# Reading substitutions in a minibinder against a DUF2283 protein

The target is a DUF2283 domain-containing protein from Bacteroidota.

Target sequence: MHIIAFMKQPKNRMDTIKITYDNLGNTLDIWFTKPTNDIICDDLENEMIVKRDKSGNILGIEVLNYVKNKQTNVESLPVELSLIHR

Starting binder: PNLYRITVKATATNLETGEVFEGTHEFEKWVKESDIEIVSYSYMGVALRKKYGLKVPNTIDPEKYPHKLDIETKLIKEEN

Here is the predicted structure of the unmutated complex.
């Protein structure tokens, strides 16, 4: 039994990664941290937008025109998740 | 496909509050002329969020946020 489970101390927390695909814009949006109001968008190669806070920390990315030759709305968002232990 | 310089002007209205949002974005892309509108539409979100942040939702619901995209293009280079 881990000692952290019995104590009210701050735990190592990962922010939830939020992934959203928008059929209207054909965009894939990924937040690495909780969304904030004041963001700066920088254009990168291949229609990738980096979202930063005022301090320059990367908060998320947005990929434009994500599905090539999109003809119909996407009905599912396939994602594979894994956690690698020691 | 040709290389175009594309300027988009995005306008959206929050129907609940009446607030109007307007933003612009410029980019260059090798694209067929017939695809300019479709690929440009993908820039509507960033054009608005650069100016208004989270006042404009990450996903624009067209029933709650009627929107319009005005597109201007300039031919930069033809494919050889």
């Amino acid at each position: 039994m881990h000692i952290i489970a019995f104590m009210k101390q701050p735990k190592n927390r990962m922010d939830t990664i939020k992934i959203t695909y928008d059929n209207l814009g054909n965009t894939l949006d990924i937040w690495f941290t909780k969304p904030t109001n004041d963001i700066i968008c920088d254009d990168l190669e291949n229609e990738m937008i980096v979202k930063r806070d005022k301090s320059g920390n990367i908060l998320g990315i947005e990929v434009l025109n994500y599905v090539k030759n999109k003809q119909t709305n996407v009905e599912s968002l396939p994602v594979e998740l894994s956690l690698i232990h020691r | 496909p040709n290389l175009y310089r594309i300027t988009v002007k995005a306008t959206a209205t929050n129907l609940e509050t009446g607030e109007v949002f307007e933003g612009t974005h410029e980019f260059e892309k090798w694209v067929k002329e017939s695809d300019i509108e479709i690929v440009s539409y993908s820039y509507m979100g960033v054009a608005l969020r650069k100016k208004y942040g989270l006042k404009v939702p990450n996903t624009i619901d067209p029933e709650k946020y009627p929107h319009k995209l005005d597109i201007e293009t300039k031919l930069i280079k033809e494919e050889n």

All structures and binding effects here are computed, and none has been tested by experiment.

## Step 1: V39I+Y43D

On the binder's helix, V39 contacts target N65, while Y43 hydrogen-bonds to target E47 and rests against L64. Is V39I+Y43D tolerated without loss of affinity?

Prediction: No, modelled affinity falls sharply, and no reliable pose emerges. Aspartate may repel target E47, though the substitutions' effects cannot be separated.

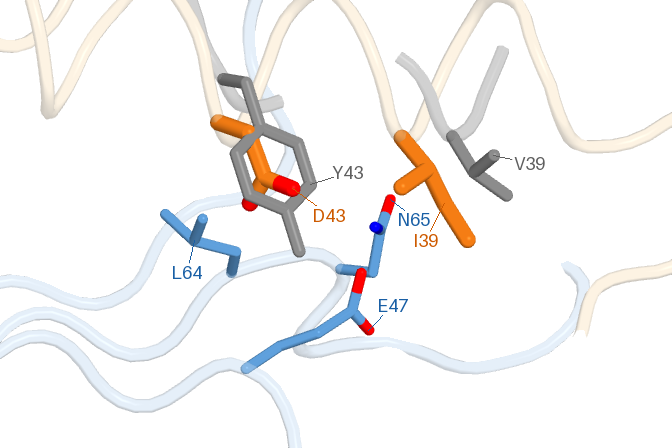
V39I+Y43D overlaid on the earlier pose, with old side chains gray, new ones orange, and target E47, L64 and N65 blue. In every panel, a dashed line is a polar contact in that particular model; the description keeps to bonds found in a majority of the models.

## Step 2: Y41R

The binder's helical Y41 grazes target L24 and G25. Does binding go down after Y41R?

Prediction: Yes, predicted binding weakens, and the binder's placement becomes uncertain. A ring probably suits the nonpolar target L24 better than a charge does.

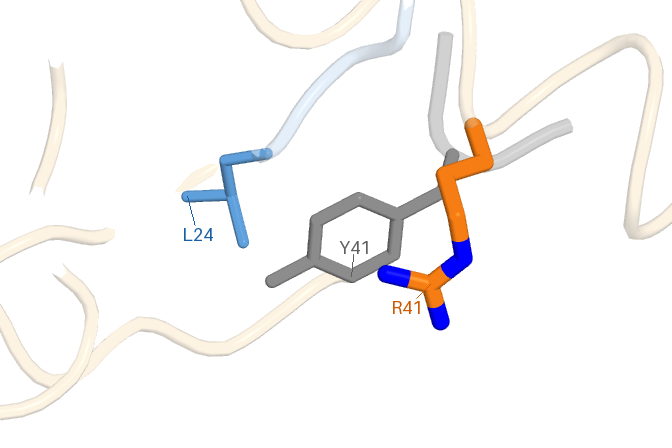
Y41R beside target L24.

## Step 3: K29Y

K29, on the binder's second strand, forms a salt bridge with target E47. Does K29Y retain, exceed or fall short of the starting affinity?

Prediction: It falls short, with no dependable pose. Tyrosine cannot supply the positive charge that target E47 likely favors.

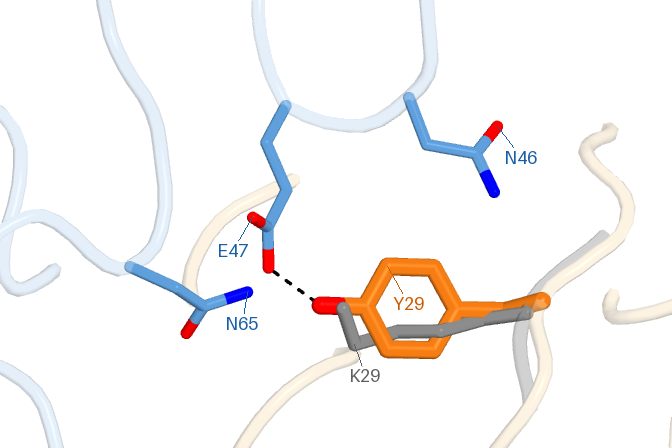
K29Y with target N46, E47 and N65.

## Step 4: R49Y

The binder's helical R49 makes a salt bridge to target E62. If built, would R49Y beat the starting design?

Prediction: Probably not; it is expected to bind far worse. No convincing complex forms, plausibly because the charge pair is gone.

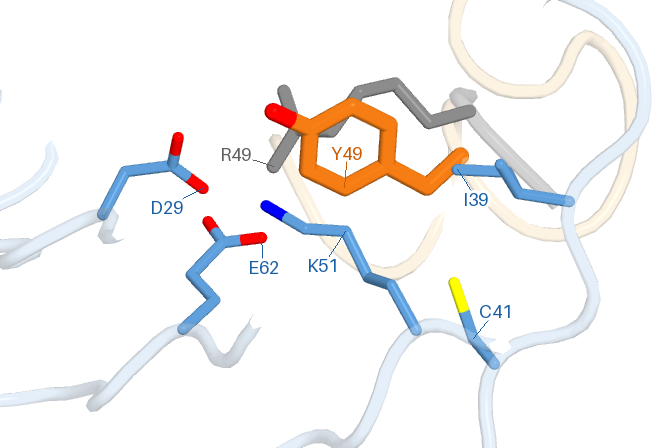
R49Y overlaid on the earlier pose near target D29, I39, C41, K51 and E62.

## Step 5: G53P

G53, in a binder loop, brushes target N37. Is G53P tolerated without losing affinity?

Prediction: Yes, and computed affinity even improves, so G53P is kept. Proline only skims target N37 and I39, but binder L54 shifts from target P35, T36 and N37 to D38. Binder N58 meets target W31, and binder S42 gains a hydrogen bond to target N26's backbone. Proline may stiffen the loop in a useful shape.

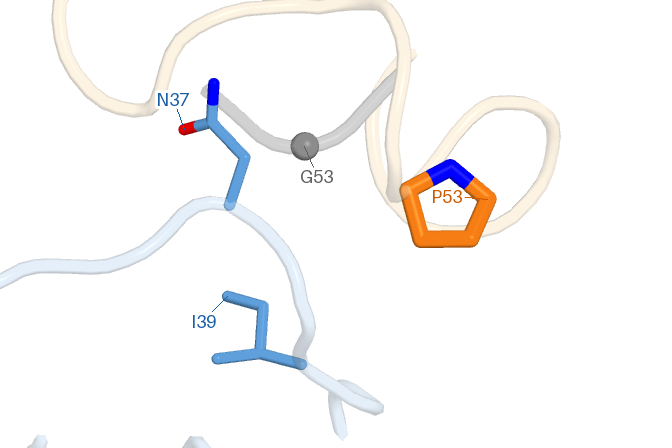
G53P near target N37 and I39.

## Step 6: H25K

H25, on the binder's second strand, hydrogen-bonds to target D43. Does H25K weaken binding?

Prediction: No, modelled binding rises instead, and H25K is carried forward. The hydrogen bond becomes a salt bridge, suggesting that lysine's dependable charge better suits the aspartate.

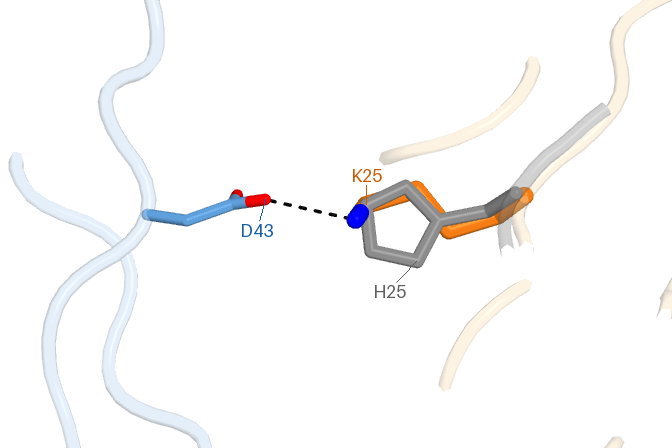
H25K with target D43.

## Step 7: K29T

Binder K29 still lies against target E47 in a salt bridge. Does K29T match, exceed or trail the best design so far?

Prediction: It trails in computed binding. Threonine hardly reaches target E47, while target K51 gains a hydrogen bond from binder N58 and a like-charged neighbor in binder R49. As with tyrosine, the lost bridge is the likely cost.

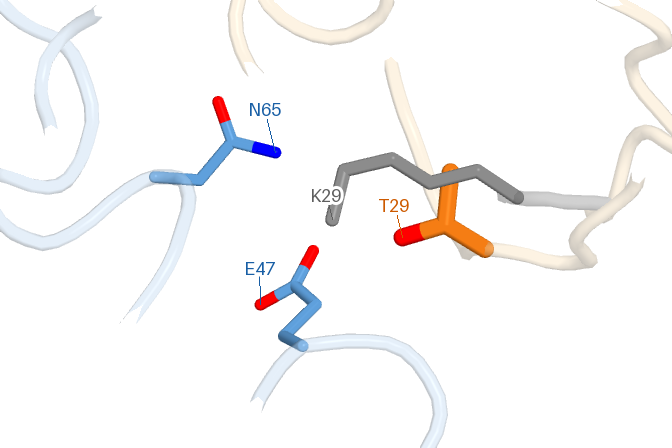
K29T near target E47 and N65.

## Step 8: S42D

The binder's helical S42 hydrogen-bonds to the backbone of target G25, N26 and N65, and nestles against L64. Would an S42D variant bind better?

Prediction: Probably not; it falls far short and finds no reliable pose. Aspartate lacks serine's donor hydroxyl and may push a negative charge against backbone oxygens.

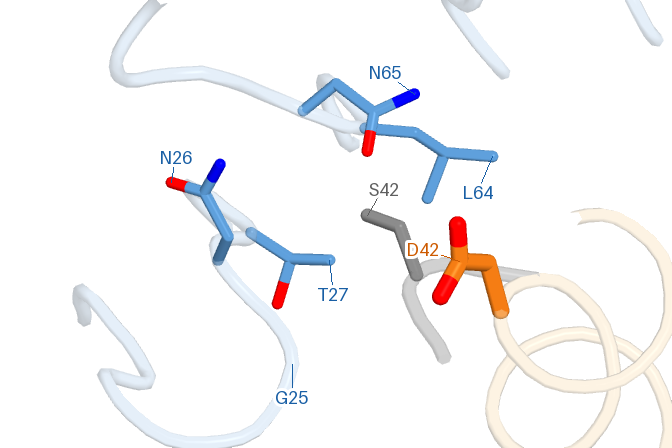
S42D among target G25, N26, T27, L64 and N65.

## Step 9: S42K

Can binder S42, with those same backbone bonds, undergo S42K without loss of affinity?

Prediction: No, expected affinity drops steeply, and the pose is uncertain. Lysine can donate hydrogen bonds but is probably too long for this niche.

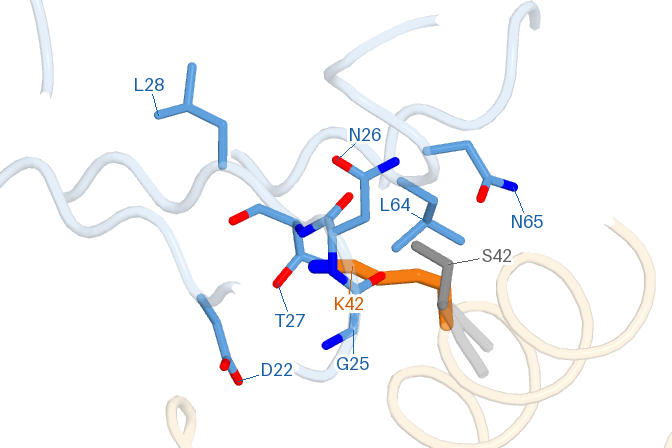
S42K overlaid on the earlier pose with target D22, G25, N26, T27, L28, L64 and N65.

## Step 10: K50I

The binder's helical K50 leans on target C41 and forms a salt bridge with D43. Does binding decline with K50I?

Prediction: Yes, modelled binding declines greatly, leaving no trustworthy pose. Branched, uncharged isoleucine presumably replaces neither lysine's reach nor its attraction to target D43.

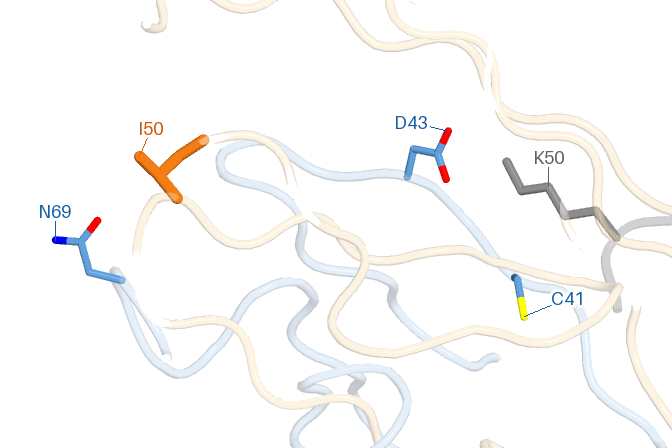
K50I overlaid on the earlier pose near target C41, D43 and N69.

## Step 11: V39S

Binder V39 touches target N65 and shares a backbone hydrogen bond with it. Does V39S retain, raise or lower affinity?

Prediction: It roughly retains it, and V39 stays. Serine preserves the backbone bond and trades packing for a further hydrogen bond to target N65, apparently an even exchange.

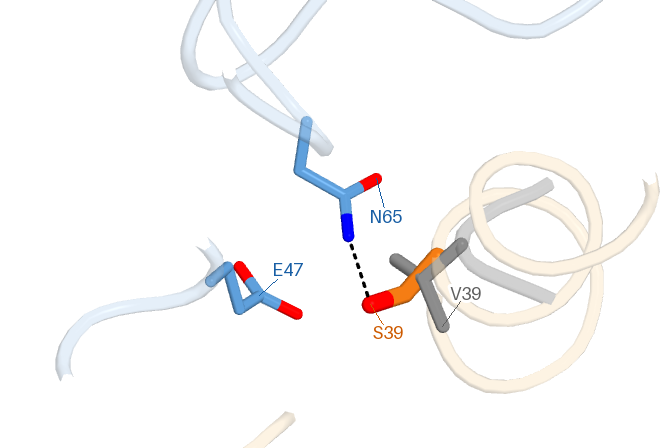
V39S near target E47 and N65.

## Step 12: I38K+L54H

The binder's helical I38 grazes target N65, and its loop residue L54 rests on target D38. Would I38K+L54H outdo the best design so far at binding?

Prediction: Most likely, yes, and both are kept. K38 hydrogen-bonds to target K70's backbone, while H54 keeps the packing on target D38 and adds a hydrogen bond. Polar groups seem to suit these target loops, but neither substitution can be credited alone.

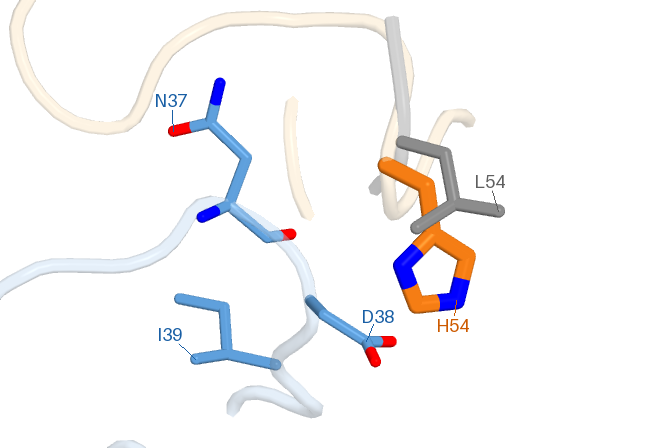
L54H with target N37, D38 and I39.

## Step 13: S42K

In the updated binder, S42 still bonds to the backbone of target G25, N26 and N65. Is S42K tolerated in this setting?

Prediction: No, computed affinity again plunges, without a credible pose. Gains elsewhere apparently cannot offset crowding here.

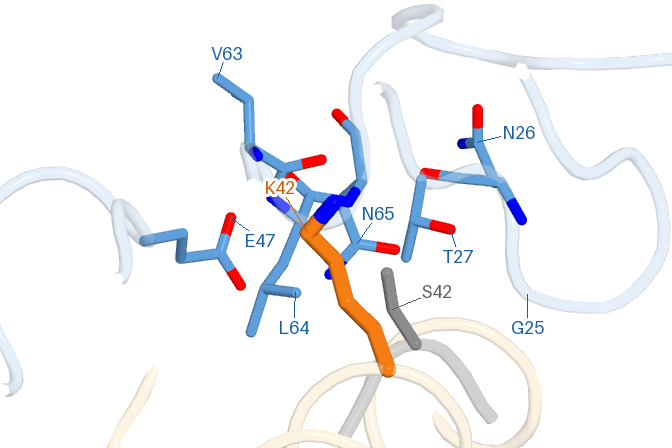
S42K overlaid on the earlier pose with target G25, N26, T27, E47, V63, L64 and N65.

## Step 14: K51A

The binder's own K51, on the helix, has no lasting target contact. Does K51A reduce binding?

Prediction: No, predicted binding goes up, and K51A is adopted. Alanine has no lasting contact either, so the contacts do not explain the gain.

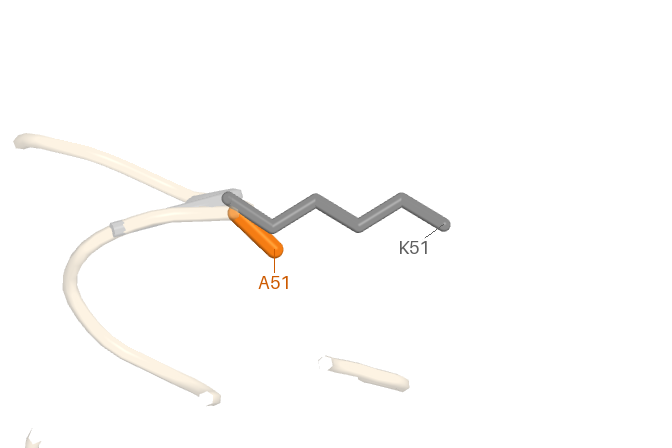
K51A, with no target residue close enough to draw.

## Step 15: P57V

P57, in the binder's loop, lightly touches target N37. Does P57V equal, surpass or fall below the best design so far?

Prediction: It falls below it in modelled binding. Valine makes no stable contact, binder K50 leaves target C41, and binder N58 loses a hydrogen bond to target D29. Although binder R49 moves away from the like-charged target K51, a looser loop may cost more.

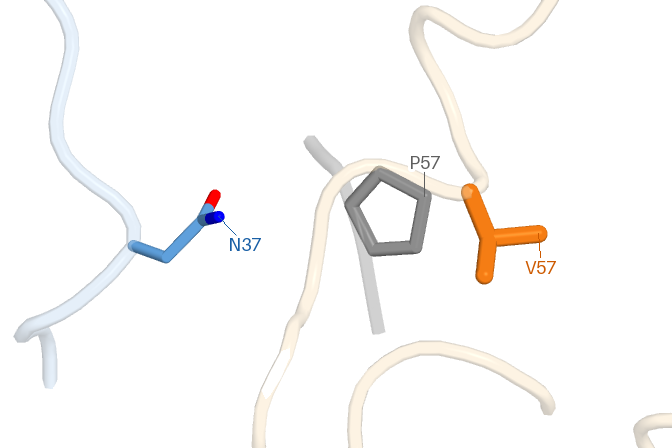
P57V near target N37.

## Step 16: S42Y+K50R

Binder S42 holds the target's backbone, while binder K50 engages target C41 and D43. If made, would S42Y+K50R bind more tightly?

Prediction: Probably not; far weaker binding is expected, with no settled pose. Given the other substitutions at S42, tyrosine's bulk is the likelier cause, but K50R is not tested alone.

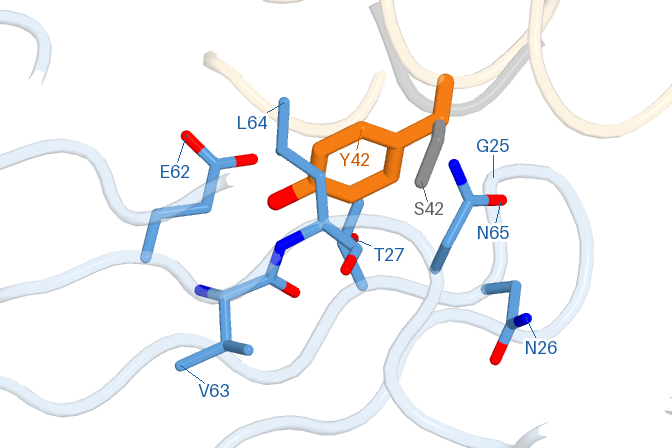
S42Y overlaid on the earlier pose with target G25, N26, T27, E62, V63, L64 and N65.

## Step 17: R49L

Binder R49 pairs with target E62, touches C41 and sits near the target's positive K51. Can R49L be made without sacrificing affinity?

Prediction: No, the computed loss is large. Leucine lies against target I39 and C41, while binder K50 and N58 lose their respective contacts with target C41 and D29. As with tyrosine, nonpolar surface seems a poor replacement for the salt bridge.

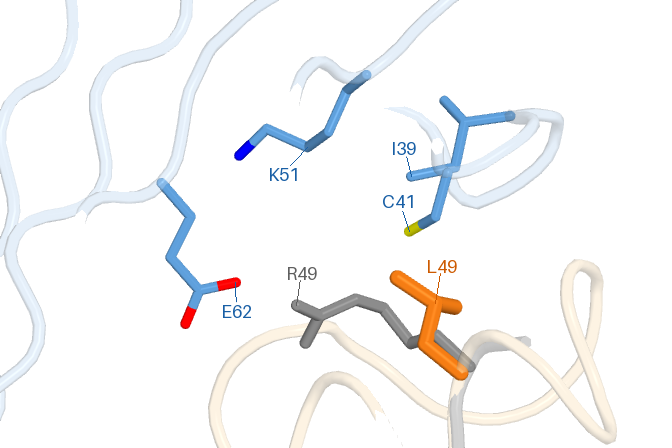
R49L with target I39, C41, K51 and E62.

## Step 18: T13K

T13, on the binder's first strand, makes no persistent target contact. Does binding drop after T13K?

Prediction: No, it stays about level, and T13 remains. Lysine also finds no steady partner, probably because the position lies outside the interface.

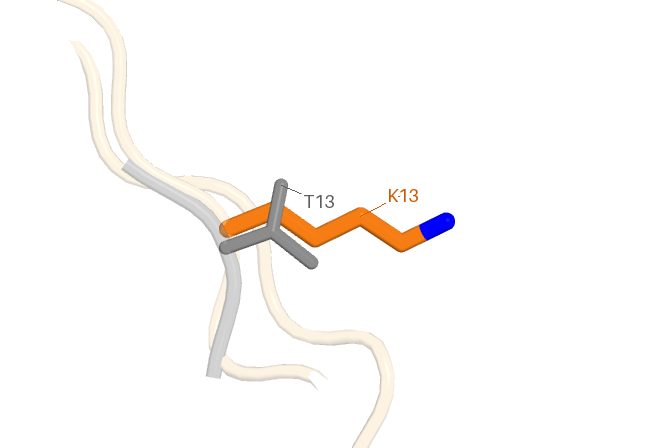
T13K, with no target residue near enough to show.

## Step 19: T59V

The binder's loop residue T59 touches target D22 in the starting design but now has no regular contact. Does T59V maintain, improve or weaken binding?

Prediction: It roughly maintains it and is not adopted. Valine likewise has no regular contact. Binder N58 swaps its hydrogen bond with target D29 for bonds to target N37 and the T36 backbone, perhaps a balanced trade.

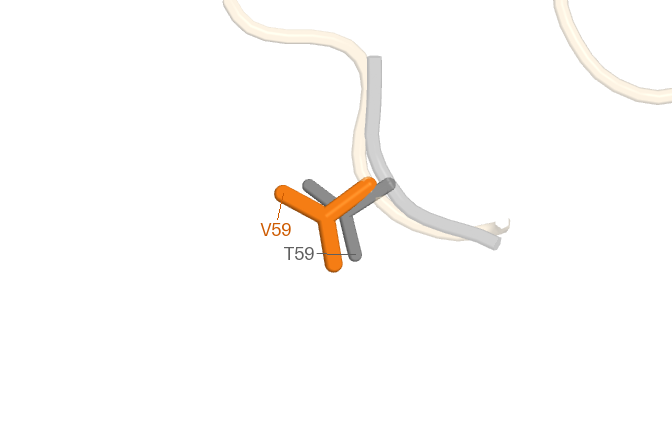
T59V, with no target residue within drawing range.

## What the predictions favor

The best design overall carries H25K+I38K+K51A+G53P+L54H. Its interface is confidently modelled, and it is predicted to bind far better than the start.

Final binder: PNLYRITVKATATNLETGEVFEGTKEFEKWVKESDIEKVSYSYMGVALRKAYPHKVPNTIDPEKYPHKLDIETKLIKEEN

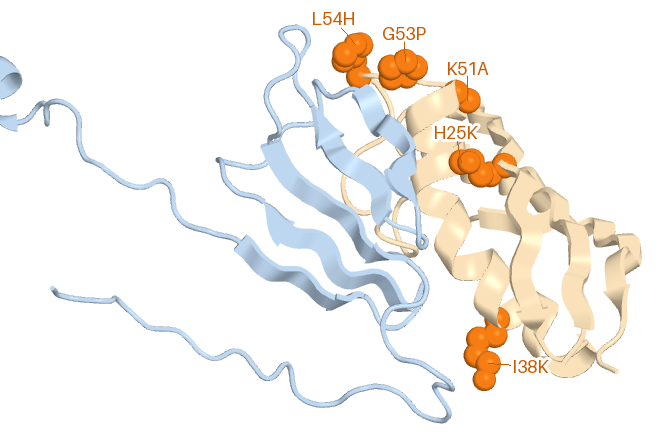
The final complex, with the target pale blue, the binder pale orange and the substituted side chains as orange spheres.

The predictions favor a small hydrogen-bond donor at binder position 42, where serine meets the backbone of target G25, N26 and N65. They also favor long, positive side chains facing the target's acids: binder K25 and K50 for D43, K29 for E47, and R49 for E62.

Along the helix, binder Y41 rests on target L24, Y43 on target E47 and L64, and V46 on target I49, while position 39 accepts valine or serine. In the binder's loop, prolines are preferred at 53 and 57, near where its N58 meets target D29, W31, N37 and K51. Binder K38 and H54 help when introduced together, and A51 helps for reasons the contacts leave open.

The predictions argue against bulky or charged residues at binder position 42, removing the positive charge at 29, 49 or 50, and replacing Y41, or probably Y43, with a charged side chain.